# Antibody Fv design against molybdopterin synthase sulfur carrier subunit

The target was the molybdopterin synthase sulfur carrier subunit from a Chloroflexota bacterium.

Target sequence: MSVSIYIPSPFRTITGSKDYISAVGNTVEDILDSIEEQYPGFSHLVFDEQHKLPGHINIYLNNQEIHEIEGLQTKVRSGDQLAIIPALAGGTM

Starting Fv, numbered sequentially along each chain: VH: QVQLQQPGAELVKPGASVKLSCKASGYDFTSRIINWVKQRPGQGLEWIGNILPLNGVTNYNERFKSKATLTVDTSSSTAYMQLSSLTSDDSAVYYCARKYYPDGAFAYWGQGTLVTVSA VL: EIVMTQAAPSVPVTPGESVSISCRSSKSLEVLGELNILYWFLQRPGQSPQLLIYRASNRFSGVPDRFSGSGSGTAFTLRISRVEAEDVGVYYCLQRLEGPRTFGAGTKLELK

Backbone model:
Amino acid sequence: MSVSIYIPSPFRTITGSKDYISAVGNTVEDILDSIEEQYPGFSHLVFDEQHKLPGHINIYLNNQEIHEIEGLQTKVRSGDQLAIIPALAGGTM
Amino acid sequence: QVQLQQPGAELVKPGASVKLSCKASGYDFTSRIINWVKQRPGQGLEWIGNILPLNGVTNYNERFKSKATLTVDTSSSTAYMQLSSLTSDDSAVYYCARKYYPDGAFAYWGQGTLVTVSA
Amino acid sequence: EIVMTQAAPSVPVTPGESVSISCRSSKSLEVLGELNILYWFLQRPGQSPQLLIYRASNRFSGVPDRFSGSGSGTAFTLRISRVEAEDVGVYYCLQRLEGPRTFGAGTKLELK
């Protein structure tokens, strides 16, 4: 499944200034792993020291926060859009 | 438990081809990249390339681009590497390996297949 | 292509001693000002490589705390305190920052 991902400004140092990138995978977790393979160091921006999504990072799949679905195990489809939004935006818990 | 199974040995003749297998279990085979590594007897490790099973996209070390071809069979959860036009320089152990999620390196290794190219 | 250099091909050691193994890269492996995309492996005789250290300084699960990694940029060190017989083997560094993944040539740890 090919997915477009919005990269927030603070993370763009890793993505070479790109605000949108593409990755493939079956779940949100797979997409994040694919991004780390393309951009080493990306996972450090997204995960805490216990390798979990910290409360200050929200991920939206087609405008729905993934914690409201199945979290990192949320399935994706080709043409879906992900957005990674820093915690100061006040994501849903 | 992530496991990568490889046959122990292959004996092949110069000029032939061989297709090495790496059967994966314990995870979703389609979603994680498989890497291949060469080790000549008594020598170090060389990265050959990798493949993402989901879409078949490959990346090759330029040194191996004309030697190795990486493929997958998702129905059997098996990655393959074909080595062509074999010479004695191709005699080596060949490993498949998978990265530790989310930000590690090769934590899961097959046992390796010893390829011996002999007339 | 990033070249990884392990200057010592072998290091003799007496059990109970501490040793350091060096690895240098032809290009800085640092991203985000503090992360280094550098890994250490041990290959014991007759075995597949095993991951010891990820991202320069983090021990992989199950790795004894006598193994530690340090360094940044282009210079990295694996330290083994209180060496045991089971530590015998070849140690490799690996970079995953860019281009083909590349290993150092290896440093063999030998008991005196």

All structures and outcomes here were predicted by computation, and none was tested experimentally.

## Variant 1: VH L54→A and VH P102→S

The binder bearing VH L54→A and VH P102→S was predicted to stick far worse than the starting Fv, which remained the working design. VH L54 had rested on target V24 and G25. VH P102, in CDR-H3, had lain against target F47 and H51, with a backbone hydrogen bond to S43. The variant could not be placed reliably, perhaps because both mutations removed nonpolar surface.

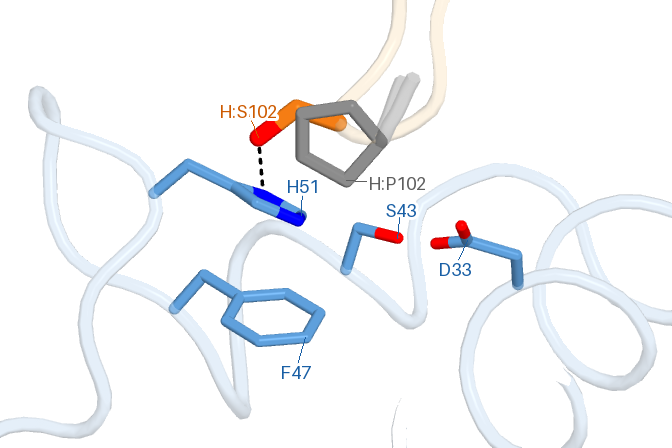
VH P102→S with target D33, S43, F47 and H51, showing the old side chain in gray, the new in orange and the target in blue. Each close-up shows one of several predicted models, with close polar atoms joined by dashes; the text follows the consensus of the predictions, so the two can differ.

## Variant 2: VH Y100→T and VH D103→K

VH Y100→T with VH D103→K greatly worsened predicted binding. These CDR-H3 residues had only grazed the target, the tyrosine at H51 and the aspartate at E36, S43 and H51. Such light contacts did not explain why no dependable complex emerged.

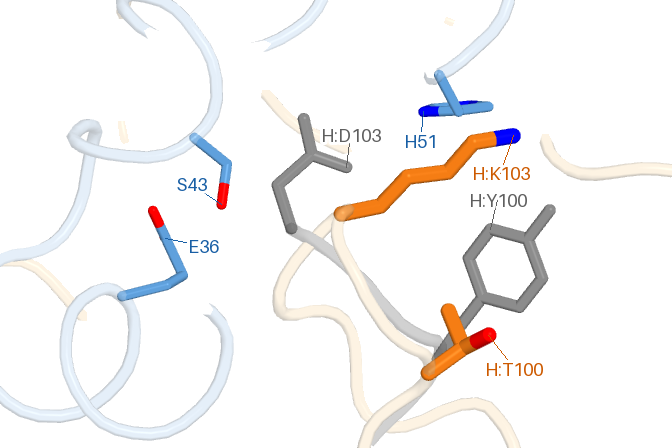
VH D103→K and VH Y100→T with target E36, S43 and H51.

## Variant 3: VH S31→D and VL R55→Y

Introducing VH S31→D and VL R55→Y brought a decline in modelled binding. VH S31, in CDR-H1, had hydrogen-bonded to target D30. The aspartate bonded to target N26 instead and put its negative charge beside D30. In CDR-L2, VL Y55 traded a faint contact with target H44 for a hydrogen bond to E36. Repulsion was a plausible cost, although a similar clash between VH D28 and target D30 disappeared, and neither mutation was tried alone.

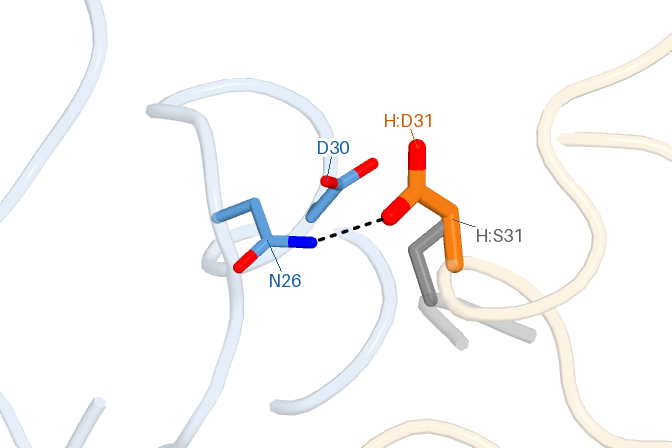
VH S31→D with target N26 and D30.

## Variant 4: VH S31→T and VL L32→S

With VH S31→T and VL L32→S, the predicted grip on the target loosened sharply, and no reliable binding mode remained. Threonine retained a hydroxyl like the one VH S31 had offered target D30. Serine, however, removed the CDR-L1 leucine that had nestled against target I14 and L45. That hydrophobic loss seemed the likelier cause.

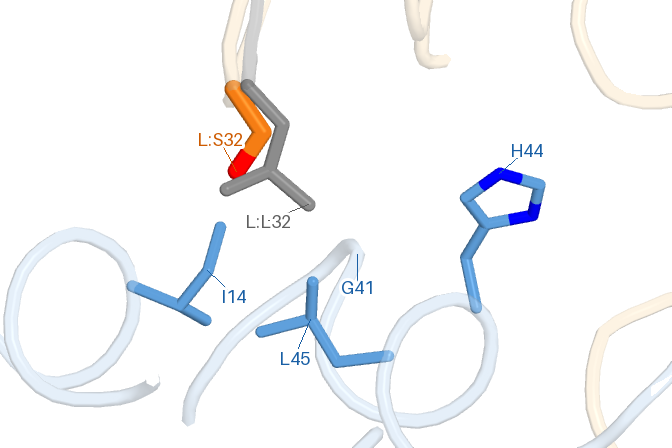
VL L32→S with target I14, G41, H44 and L45.

## Variant 5: VL R55→Y and VL R101→Y

When VL R55→Y and VL R101→Y went ahead, the working design remained the better predicted binder. VL Y55 again hydrogen-bonded to target E36, and also leaned on G41. In CDR-L3, the salt bridge from VL R101 to target E37 became a hydrogen bond from tyrosine. Both mutations removed positive charge, which probably suited this acidic helix poorly.

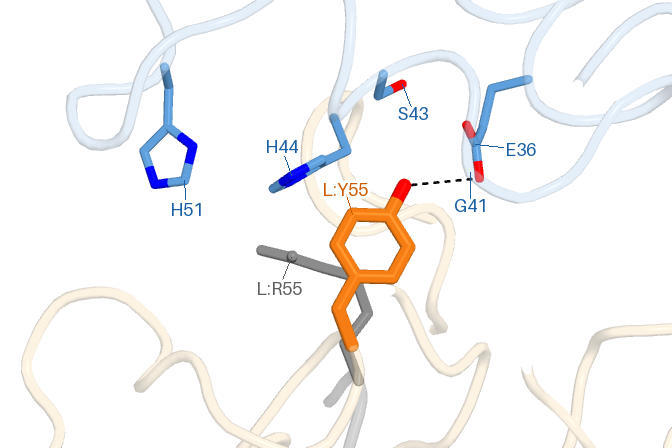
VL R55→Y with target E36, G41, S43, H44 and H51.

## Variant 6: VH L54→Q and VH D103→E

After VH L54→Q and VH D103→E, computed affinity stood below that of the working design. Glutamine put a polar amide where the CDR-H2 leucine had covered target V24 and G25, while glutamate lengthened an acidic side chain near target E36. Either could have hurt, but the variant's placement was too uncertain to read its contacts.

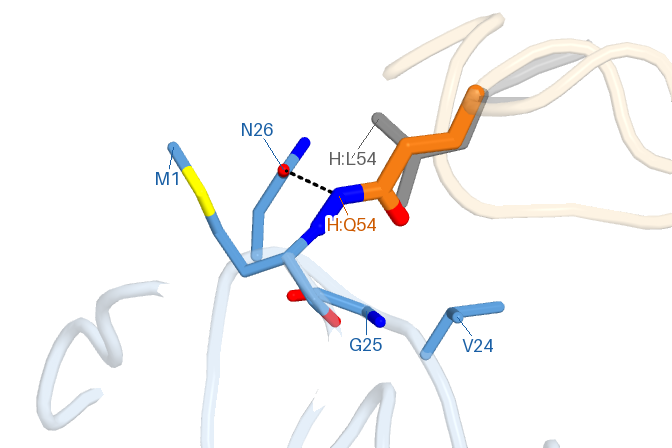
VH L54→Q with target M1, V24, G25 and N26.

## Variant 7: VH L54→N and VL R101→T

The binder bearing VH L54→N and VL R101→T was predicted to stick far worse than the working design, with no trustworthy bound arrangement. Asparagine was a polar substitute for the leucine on target V24 and G25, and threonine could not reproduce the salt bridge to target E37. The pair probably weakened separate anchors at once.

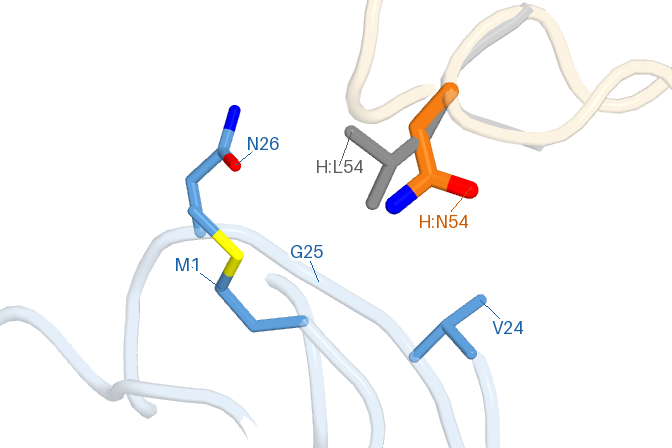
VH L54→N, laid onto the earlier design's pose, with target M1, V24, G25 and N26.

## Variant 8: VH P102→S and VL L32→F

VH P102→S with VL L32→F worsened predicted binding. The serine hydrogen-bonded to target S43 and, through backbone, to D33, and sat against D33 and E36 instead of F47 and H51. VL F32 kept target I14 and L45 and added G41. Their neighbours lost ground: VH Y101 left target E29 and D33, and VL V31 left I14. These losses may have outweighed the new contacts.

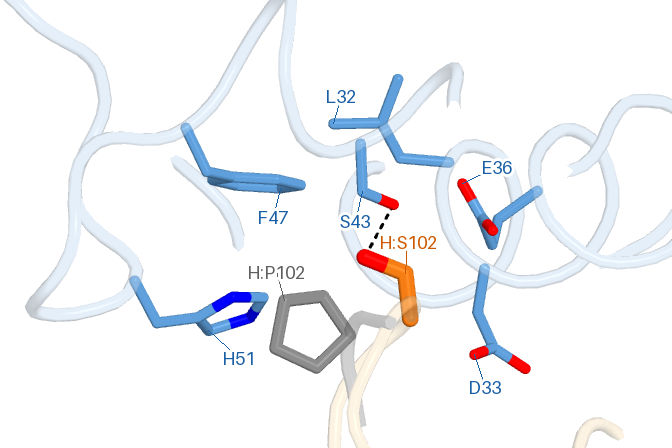
VH P102→S with target L32, D33, E36, S43, F47 and H51.

## Variant 9: VH I33→L and VL R101→K

Introducing VH I33→L and VL R101→K brought an improvement in modelled binding, and this variant became the working design. VH L33 lay against target E37 as isoleucine had, and VL K101 preserved the salt bridge to that same glutamate. The unchanged contacts did not explain the gain, though a better fit around E37 was possible. Unlike tyrosine and threonine earlier, lysine kept the position's positive charge.

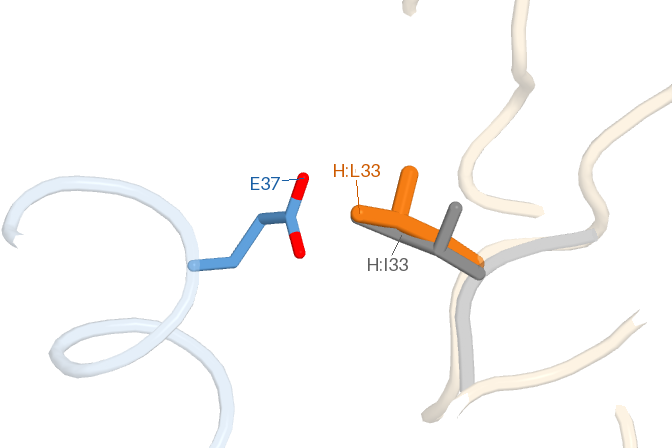
VH I33→L with target E37.

## Variant 10: VL I37→L and VL R96→F

With VL I37→L and VL R96→F, the predicted grip loosened greatly, and the Fv found no convincing position on the target. VL I37 had rested on target P40, while VL R96, in CDR-L3, had formed salt bridges with target E36 and E37. Facing those carboxylates with an uncharged ring was probably more damaging than exchanging isoleucine for its isomer.

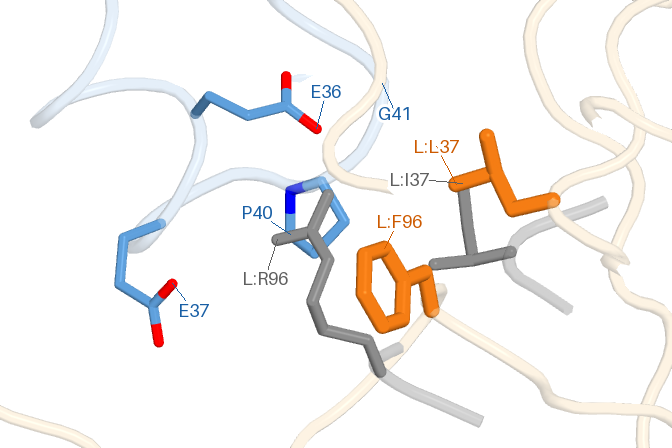
VL R96→F and VL I37→L with target E36, E37, P40 and G41.

## Variant 11: VH R32→Y and VL L32→I

When VH R32→Y and VL L32→I went ahead, the working design was by far the better predicted binder. VH R32 had paired with target E29, D30 and D33, an acidic cluster whose charge tyrosine could not offset. VL L32 had fitted against target T13, I14 and L45, where different branching might also have mattered. The new complex was too uncertain to interpret, but the lost charge was the stronger suspect.

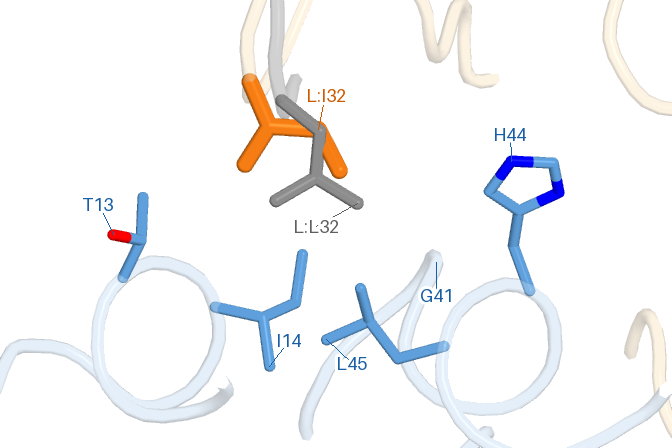
VL L32→I, laid onto the earlier design's pose, with target T13, I14, G41, H44 and L45.

## Variant 12: VH P102→F and VL I37→L

After VH P102→F and VL I37→L, computed affinity stood below that of the working design. Phenylalanine kept target S43 and F47, gave up H51 and reached L32 and D33. Its bulk may have displaced VH Y101, which lost target E29, D33 and F47. A new hydrogen bond from VL E34 to target H44 evidently did not compensate. VL L37 still rested on target P40, adding to the suspicion that VL R96→F drove the result of variant 10.

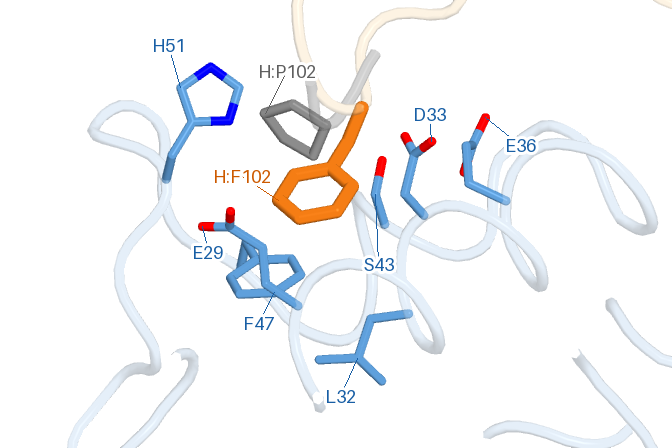
VH P102→F with target E29, L32, D33, E36, S43, F47 and H51.

## Variant 13: VH D28→N and VH Y100→Q

The binder bearing VH D28→N and VH Y100→Q was predicted to stick better than the working design, and replaced it. VH D28 had hydrogen-bonded to target N26 but sat near the negative charge of D30. The neutral asparagine only brushed N26. VH Q100 lost the tyrosine's contact with target H51 and found no lasting substitute, while VH S31 stopped pressing against target D30. Since contacts thinned, relief of repulsion was a plausible explanation, though the mutations were not separated.

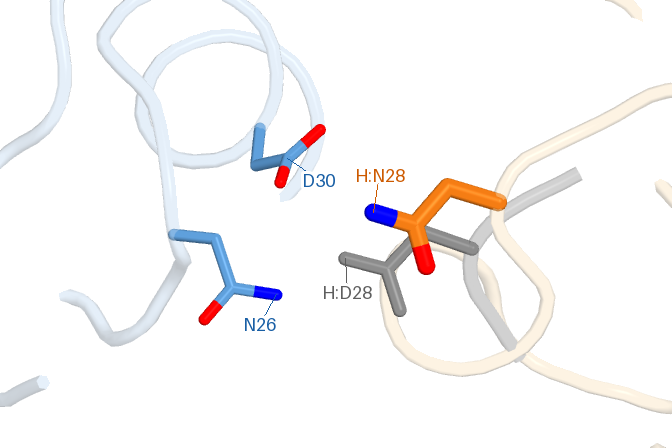
VH D28→N with target N26 and D30.

## Variant 14: VH G104→T and VL L35→V

VH G104→T with VL L35→V improved predicted binding, and both joined the working design. Threonine lightly touched target H51, where glycine had made no stable contact. The smaller valine in CDR-L1 kept target H44 but released G41. Elsewhere, VH S31 gained a hydrogen bond to target N26, VH Y101 moved from target E29 and D33 to H51, VH P102 reached target E29, and VH R32 lost its salt bridge to target D33. The benefit may have come from CDR-H3 resettling, which either mutation could have prompted.

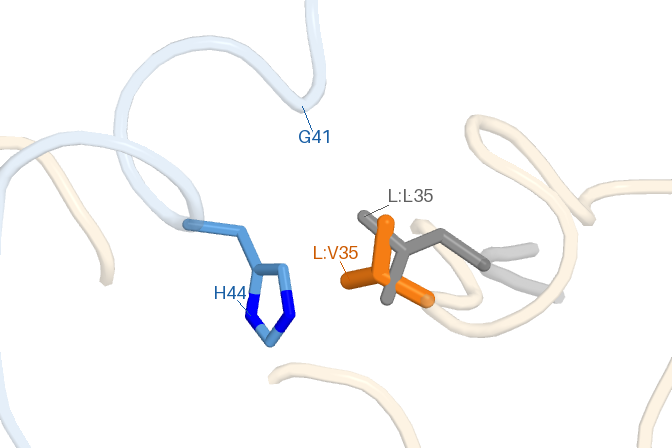
VL L35→V with target G41 and H44.

## Variant 15: VH Y101→W and VH D103→S

Introducing VH Y101→W and VH D103→S brought a decline in modelled binding. Tryptophan left target H51 and spread over E29, L32, D33 and F47, while serine kept the aspartate's hydrogen bond to H51. VH R32 regained its salt bridge to target D33, and VL R55 bonded to target S43. However, VH K99 lost its salt bridge to target E37, and VH P102 shifted from target E29 and D33 to H51. The larger ring may have gained contact at its neighbours' expense.

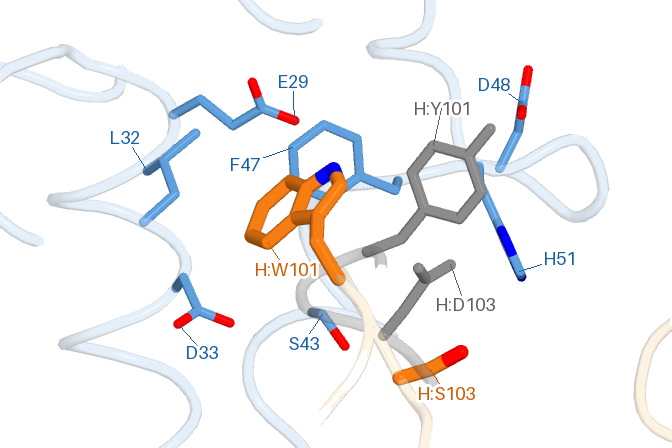
VH Y101→W and VH D103→S with target E29, L32, D33, S43, F47, D48 and H51.

## Final design

Variant 14 was the best overall, with a confidently modelled interface and far better predicted binding than the start. It carried VH D28→N, I33→L, Y100→Q and G104→T, together with VL L35→V and R101→K.

Final Fv: VH: QVQLQQPGAELVKPGASVKLSCKASGYNFTSRLINWVKQRPGQGLEWIGNILPLNGVTNYNERFKSKATLTVDTSSSTAYMQLSSLTSDDSAVYYCARKQYPDTAFAYWGQGTLVTVSA VL: EIVMTQAAPSVPVTPGESVSISCRSSKSLEVLGEVNILYWFLQRPGQSPQLLIYRASNRFSGVPDRFSGSGSGTAFTLRISRVEAEDVGVYYCLQRLEGPKTFGAGTKLELK

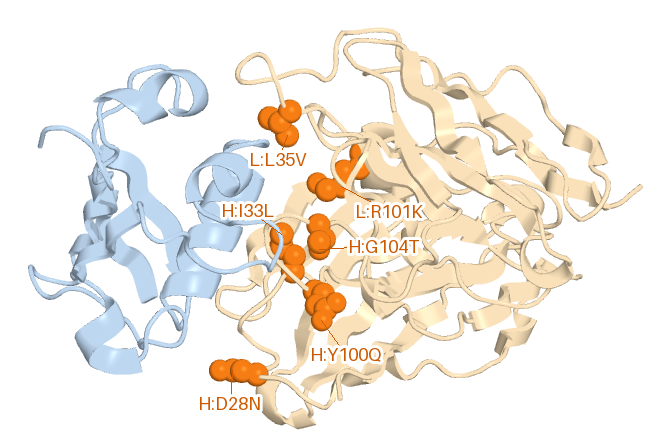
The whole final complex, with the target in pale blue, the binder in pale orange and side chains that differ from the start as orange spheres.

## What the target wanted from a binder

The predictions favored positive charge along the target's acidic helix. In the final design, VH R32 paired with target E29 and D30, VH K99 with D33 and E37, VL R96 with E36 and E37, and VL K101 with E37. Near target D30, neutral polar residues such as VH N28 and VH S31 appeared preferable to aspartate.

Around those charges, the predictions favored moderately sized nonpolar side chains: VH L54 on target V24 and G25, VH L33 on E37, VL V31 and VL L32 on the I14 patch, VL V35 on H44, and VL I37 on P40. CDR-H3 fared best with VH P102 against target F47, and VH Y101 and VH D103 at target H51.

Because mutations came in pairs, preferences at single positions remained inferences. The predictions argued against removing positive charge from the salt bridges, adding acid beside target D30, making VH L54 or VL L32 small or polar, and enlarging VH Y101 or VH P102 at the cost of neighbouring contacts.